Client: My target is a phage tail terminator-like protein from Marinobacter alexandrii. The site is a face of beta strands and their adjoining loops.

Target sequence: MPTNNEIATALFNTLSNAALGYAISWPGLRGEDAAGNNLESFQAPTAPDSVWLEVMFMPNQGIDNGLSPNDGVVPQGIYQVSVMGRPAAGPFKLNDVADQVKALYPKNATISGLVRVQRHPYSVELQPSDDRMMVMVTIPYTG

Starting minibinder, 64 residues: DSDFEELLEEFLEKVAERFGKKMAKKLRKFFKELFDDDFFDEDNEEFLSNIFDYYFKLMLRIAQ

This is the structural model for those sequences.
């Protein structure tokens, strides 16, 4: 039964290895540039048509930096990839990138032999401000 | 009156106040669909609180 760190690694590597061509902000402010080079400190691109990805991993049972072994319990939670965009990118571009992300995690796929995608990825389009749009792709998983 | 419904309503009230009723309406539909089956335990208060706190903080950061 995989640990939450093993699950996160499998999910993050799937996105990184796909090399979609967008910078990625990983949890903890680390990231990758669009070419896949590691960044110690992620900074959102500033061009008016910028598109980038922000990742969040939300395991069930509140396991952060602590140890919480669950004998006979299958790990589960929410993995999220938010497609972020500045206004000149446009909503069709963000939805296209969101579809590329969803294609990496189809329902019932087994990621690295460790993690199963529990449901079809869900997304929602949000515009929290006039100069930023996002499409949040949410992926329920089991280990 | 599940923990999910209670926490969702608290979250959506904050969203409506800060980002407007249109945004809150979209997020209500999104979370109700996401939690519509038995996969997640609707009474896992810690997990649900963390989810709603994360989404609210994300929108605050993006709105700046």
């Amino acid at each position: 039964m995989p640990t939450n760190n093993e699950i996160a690694t499998a999910l993050f590597n799937t996105l990184s290895n796909a090399a979609l061509g967008y910078a990625i902000s990983w949890p903890g402010l680390r990231g990758e540039d669009a070419a896949g080079n590691n960044l110690e400190s992620f900074q959102a691109p500033t061009a008016p048509d910028s598109v980038w990805l922000e990742v969040m991993f939300m395991p069930n049972q509140g396991i952060d930096n602590g140890l919480s072994p669950n004998d006979g319990v299958v790990p589960q939670g929410i993995y999220q990839v938010s497609v972020m965009g500045r206004p000149a990118a446009g909503p069709f571009k963000l939805n296209d990138v969101a579809d590329q992300v969803k294609a990496l995690y189809p329902k019932n796929a087994t990621i690295s032999g460790l993690v199963r995608v529990q449901r079809h990825p869900y997304s929602v389009e949000l515009q929290p401000s006039d100069d930023r749009m996002m499409v949040m792709v949410t992926i329920p998983y089991t280990g | 009156d599940s923990d999910f419904e209670e926490l969702l309503e608290e979250f959506l009230e904050k969203v409506a106040e800060r980002f407007g009723k249109k945004m809150a309406k979209k997020l209500r539909k999104f979370f109700k669909e996401l939690f519509d089956d038995d996969f997640f335990d609707e009474d896992n208060e810690e997990f649900l609180s963390n989810i709603f706190d994360y989404y609210f903080k994300l929108m605050l950061r993006i709105a700046q």

Consultant: All the structures and binding outcomes here are computed by a model assessing the interface, not measured.

Client: The first step is D41M, in the binder's loop between helices 2 and 3. What happens?

Consultant: Predicted affinity stays about the same. Neither aspartate nor methionine holds a lasting contact with the target, so the added hydrophobic surface seems to go unused. The starting design remains the running best.

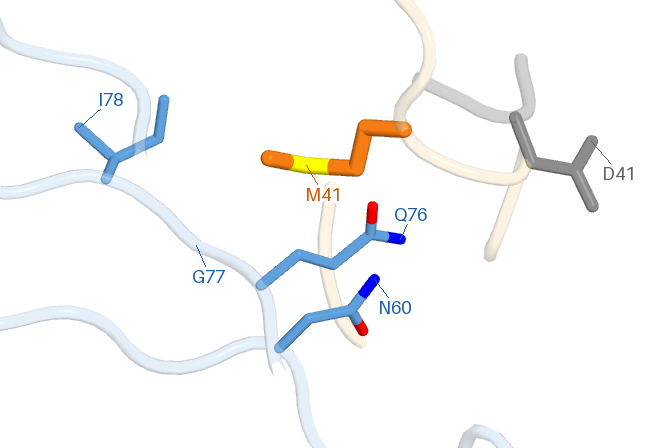
D41M with target N60, Q76, G77 and I78; close-ups show the old side chain in gray, the new in orange and target residues in blue. The close-ups each come from a single predicted structure, whose polar contacts are dashed; the text counts only contacts that most of the models share.

Client: What about M23L, in helix 2?

Consultant: The design is about as likely to bind, by the model, so M23 stays. Methionine rests against target L126 and Q127, whereas leucine reaches only L126. Binder M59 picks up target L126 and P128, perhaps offsetting losses here and elsewhere.

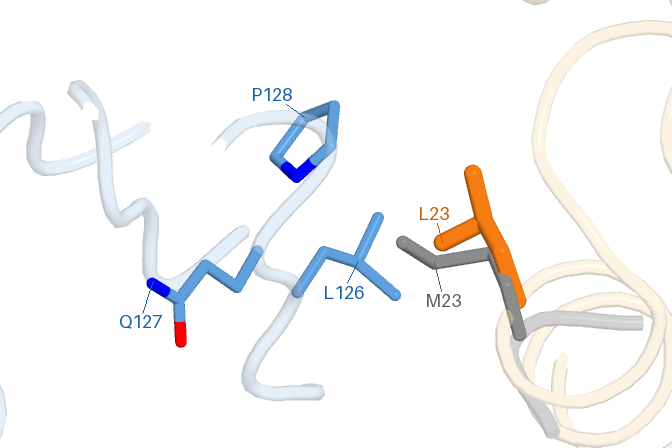
M23L beside target L126, Q127 and P128.

Client: And F40H, in the loop?

Consultant: It is predicted to leave binding much as it was, and is not kept. Phenylalanine covers target G77, I78 and P140, while histidine finds no stable partner. That packing appears dispensable.

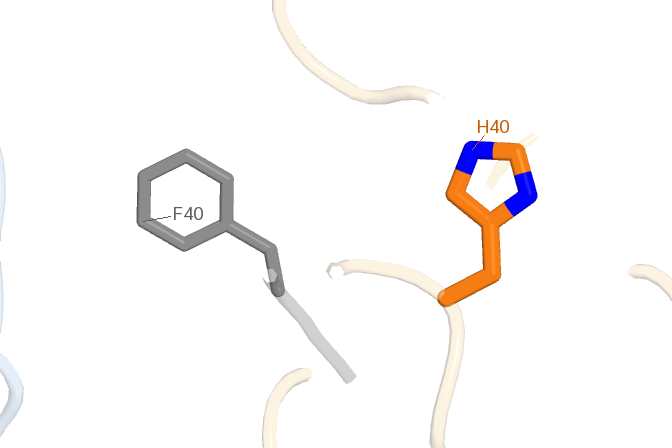
F40H, with no target residue near enough to draw.

Client: How does L27P, in helix 2, fare?

Consultant: Predicted affinity decreases, so L27 stays. Both residues touch target L126, although binder Y54 loses its hydrogen bond to target Q80. Proline lacks the backbone amide hydrogen that a helix uses, so helix strain is a plausible cause.

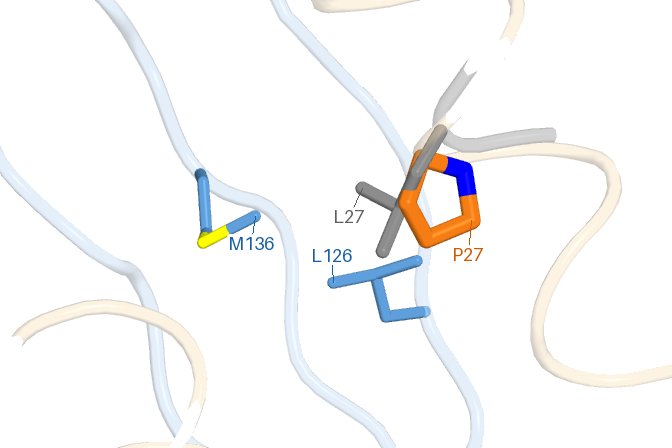
L27P with target L126 and M136.

Client: What does F40E do in the loop?

Consultant: It makes little difference to predicted binding and is set aside. Glutamate, like histidine, gives up phenylalanine's contacts with target G77, I78 and P140. Meanwhile the salt bridge to target R119 passes from binder D37 to D36, suggesting an adaptable loop.

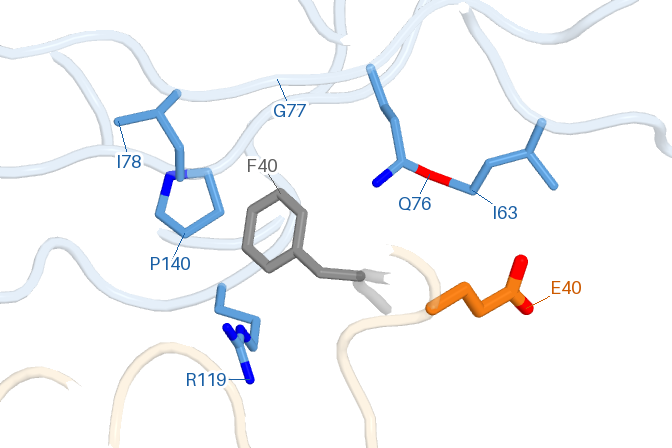
F40E with target G77, I78, R119 and P140.

Client: And L34V, at the end of helix 2?

Consultant: This change is predicted to improve binding, and it becomes the running best. Valine keeps leucine's contact with target Y122 but loses the backbone hydrogen bond to target R119. Binder E33 now meets target Y122, binder F35 meets target I78, and binder D36 forms a salt bridge with R119. The shorter side chain may let its neighbours settle against the target.

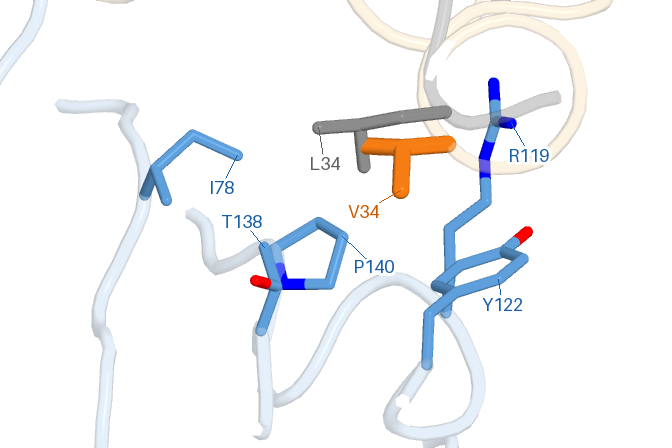
L34V among target I78, R119, Y122, T138 and P140.

Client: What comes of adding F47S, in helix 3?

Consultant: The design is far less likely to bind, by the model, so F47 stays. Its ring spreads across target M58, P59, N60, G77 and I78. Serine offers only a hydrogen bond to the backbone of target Q61, which probably cannot replace so much buried surface.

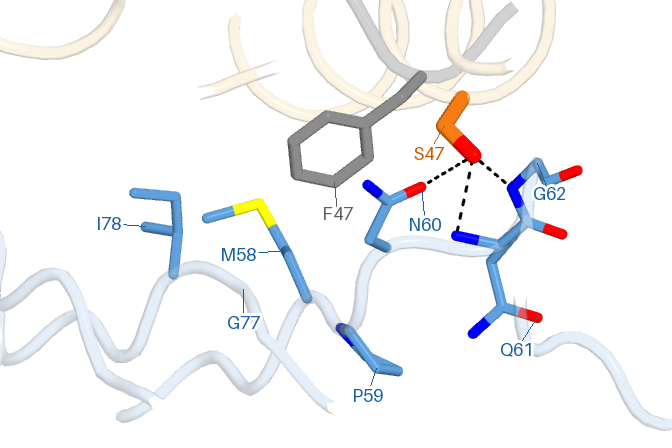
F47S with target M58, P59, N60, Q61, G77 and I78.

Client: How about F30W, in helix 2?

Consultant: It is predicted to impair binding and is dropped. Phenylalanine lies along target Y122, S123 and V124. Tryptophan keeps V124 but trades the others for target M136 and T138, so the larger ring may fit poorly beside Y122.

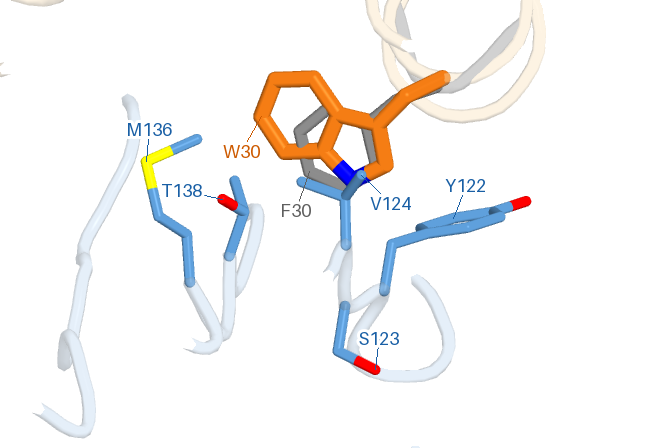
F30W with target Y122, S123, V124, M136 and T138.

Client: And L58Y, in helix 3?

Consultant: Predicted affinity holds about level, and L58 stays. Tyrosine retains leucine's contact with target M134, adds target M56, and hydrogen bonds to target E54 and S82. Those bonds may only repay the cost of taking polar groups out of water, and binder Y55 also loses its bond to target T138.

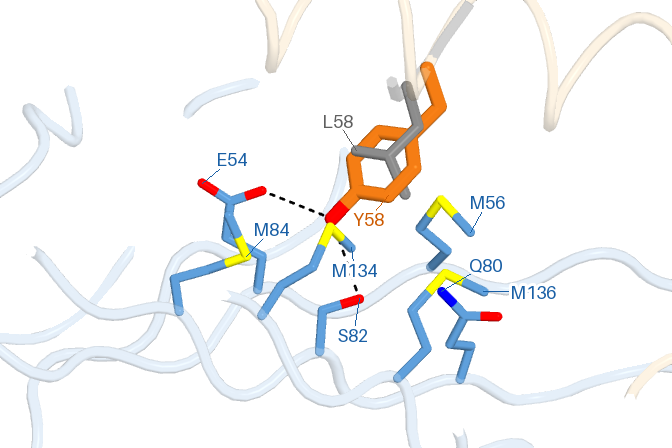
L58Y with target E54, M56, S82 and M134.

Client: What about reversing a loop charge with E42K?

Consultant: By the model, binding is no more or less likely, so the change is not carried forward. Glutamate only grazes target D64, and lysine has no persistent contact. The charge is probably too peripheral to matter.

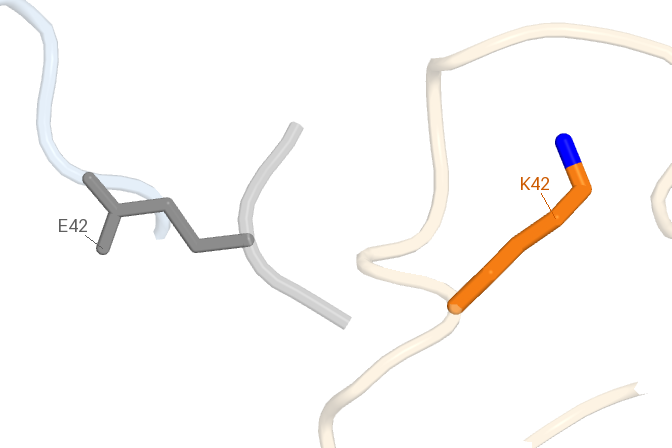
E42K, with no target residue within drawing range.

Client: And F39P, in the same loop?

Consultant: Predicted binding is essentially unchanged, and F39 stays. Phenylalanine touches target I78, Q118, R119 and P140, all of which proline gives up. New contacts from binder V34 to target R119 and T138 may compensate, but the contacts do not fully explain this tolerance.

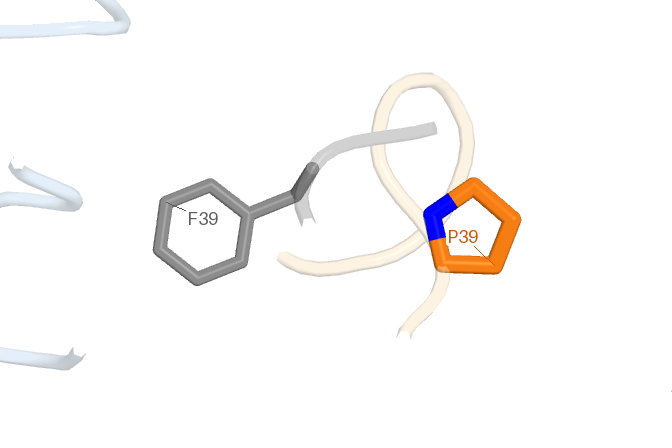
F39P, with no target residue close enough to show.

Client: What does I62V do, near the end of helix 3?

Consultant: Predicted affinity increases, so I62V joins L34V in the running best. Valine keeps isoleucine's contacts with target M84, P128 and R132 and adds M134. Binder V34 also gains packing with target T138 and a backbone hydrogen bond to target R119. A branched side chain one carbon smaller may seat the binder more snugly.

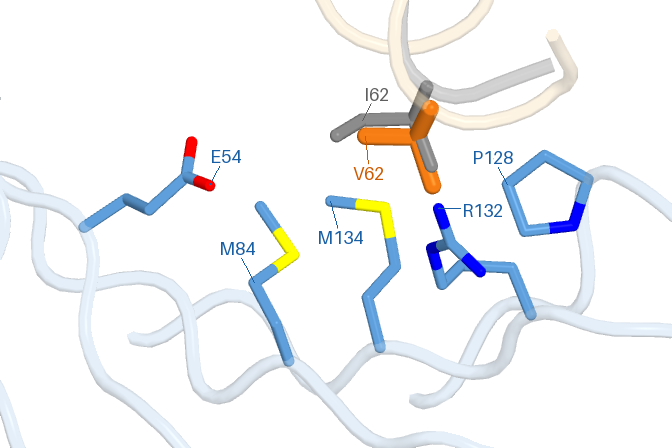
I62V among target M84, P128, R132 and M134.

Client: How does the loop change D41M do on this background?

Consultant: Predicted affinity hardly moves, and the running best stands. Aspartate has no regular partner, and methionine merely brushes target Q76, probably burying too little to help.

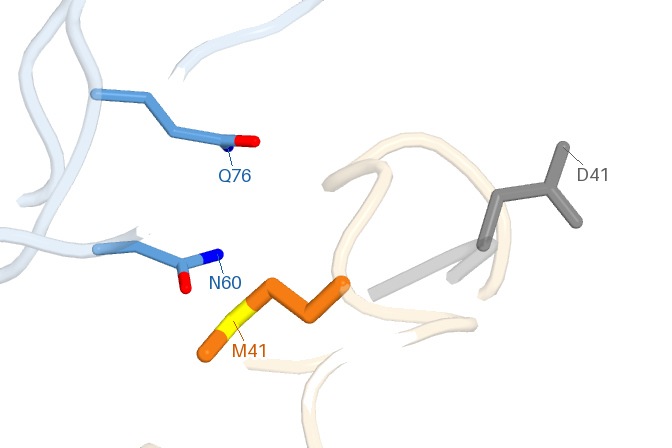
D41M near target N60 and Q76.

Client: And F30H, in helix 2?

Consultant: The design is more likely to bind, by the model, and becomes the running best. Histidine preserves phenylalanine's packing along target Y122, S123 and V124, lets go of target M136, and turns the contact with target T138 into a hydrogen bond. Elsewhere, binder L58 gains target M84 and M136, while binder Y55 loses its bond to target Q80. Given the tryptophan result, a compact ring with a polar edge seems to suit this spot beside a threonine hydroxyl.

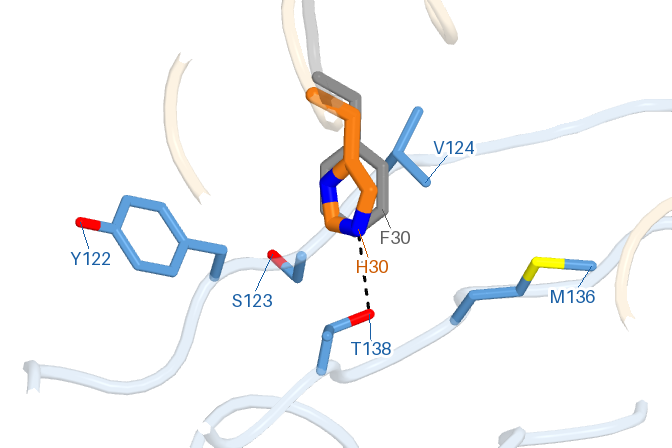
F30H with target Y122, S123, V124, M136 and T138.

Client: What about N50R, in helix 3?

Consultant: It is predicted neither to improve nor to impair binding, so N50 stays. Asparagine makes no lasting contact, whereas arginine hydrogen bonds to the backbone of target P59 and Q61. However, binder I51 comes away from target M58 and I78, which may cancel the gain.

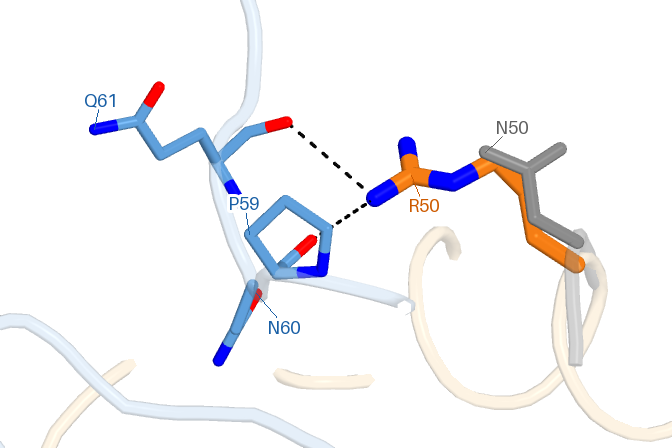
N50R beside target P59, N60 and Q61.

Client: And D41M in the loop, now that H30 is present?

Consultant: This step leaves predicted affinity about where it was, and D41 stays. Aspartate skims target I63, while methionine settles against target Q76. That contact at the rim apparently adds little.

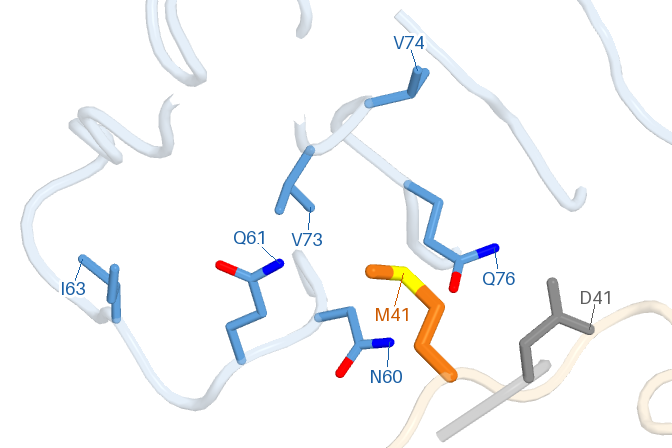
D41M with target N60, Q61, I63 and Q76.

Client: Which design is best overall?

Consultant: The one carrying L34V, I62V and F30H. By the model, it is far more likely to bind than the start, and its interface is predicted with confidence.

Final sequence: DSDFEELLEEFLEKVAERFGKKMAKKLRKHFKEVFDDDFFDEDNEEFLSNIFDYYFKLMLRVAQ

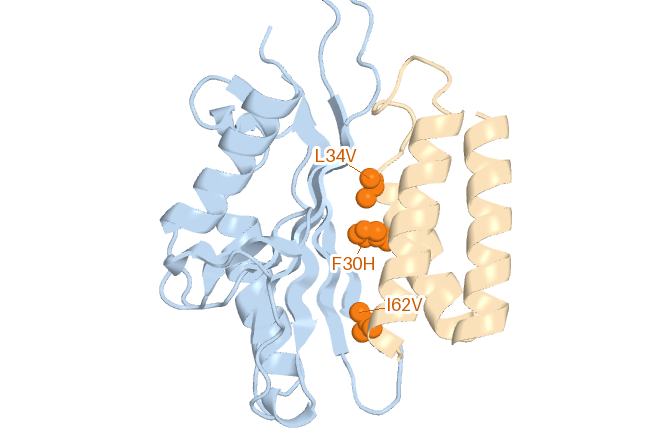
The final complex, with the target in pale blue, the binder in pale orange and the side chains changed by F30H, L34V and I62V as orange spheres.

Client: So what does this target want from a binder?

Consultant: The predictions favor two helices laying mostly hydrophobic side chains across its strands. On helix 3, they favor a large ring at binder position 47, over target P59, N60 and G77, and a small branched residue at 62, against target M84, P128 and M134. Between them, binder I51, Y54, Y55, L58 and M59 cover a methionine-rich surface, with the tyrosines hydrogen bonding to target Q80 and T138. On helix 2, they favor valine at 34, beside target Y122, and a compact ring at 30 that can hydrogen bond to target T138.

Salt bridges from binder D36 to target R119 and from binder R61 to target E54 flank this core, though no step tests those positions directly. The predictions argue against serine at 47, tryptophan at 30 and proline at 27. The changes tried at loop positions 39 to 42 bring no clear predicted gain, and neither do the extra hydrogen bonds from 50 and 58, which come with contacts lost elsewhere.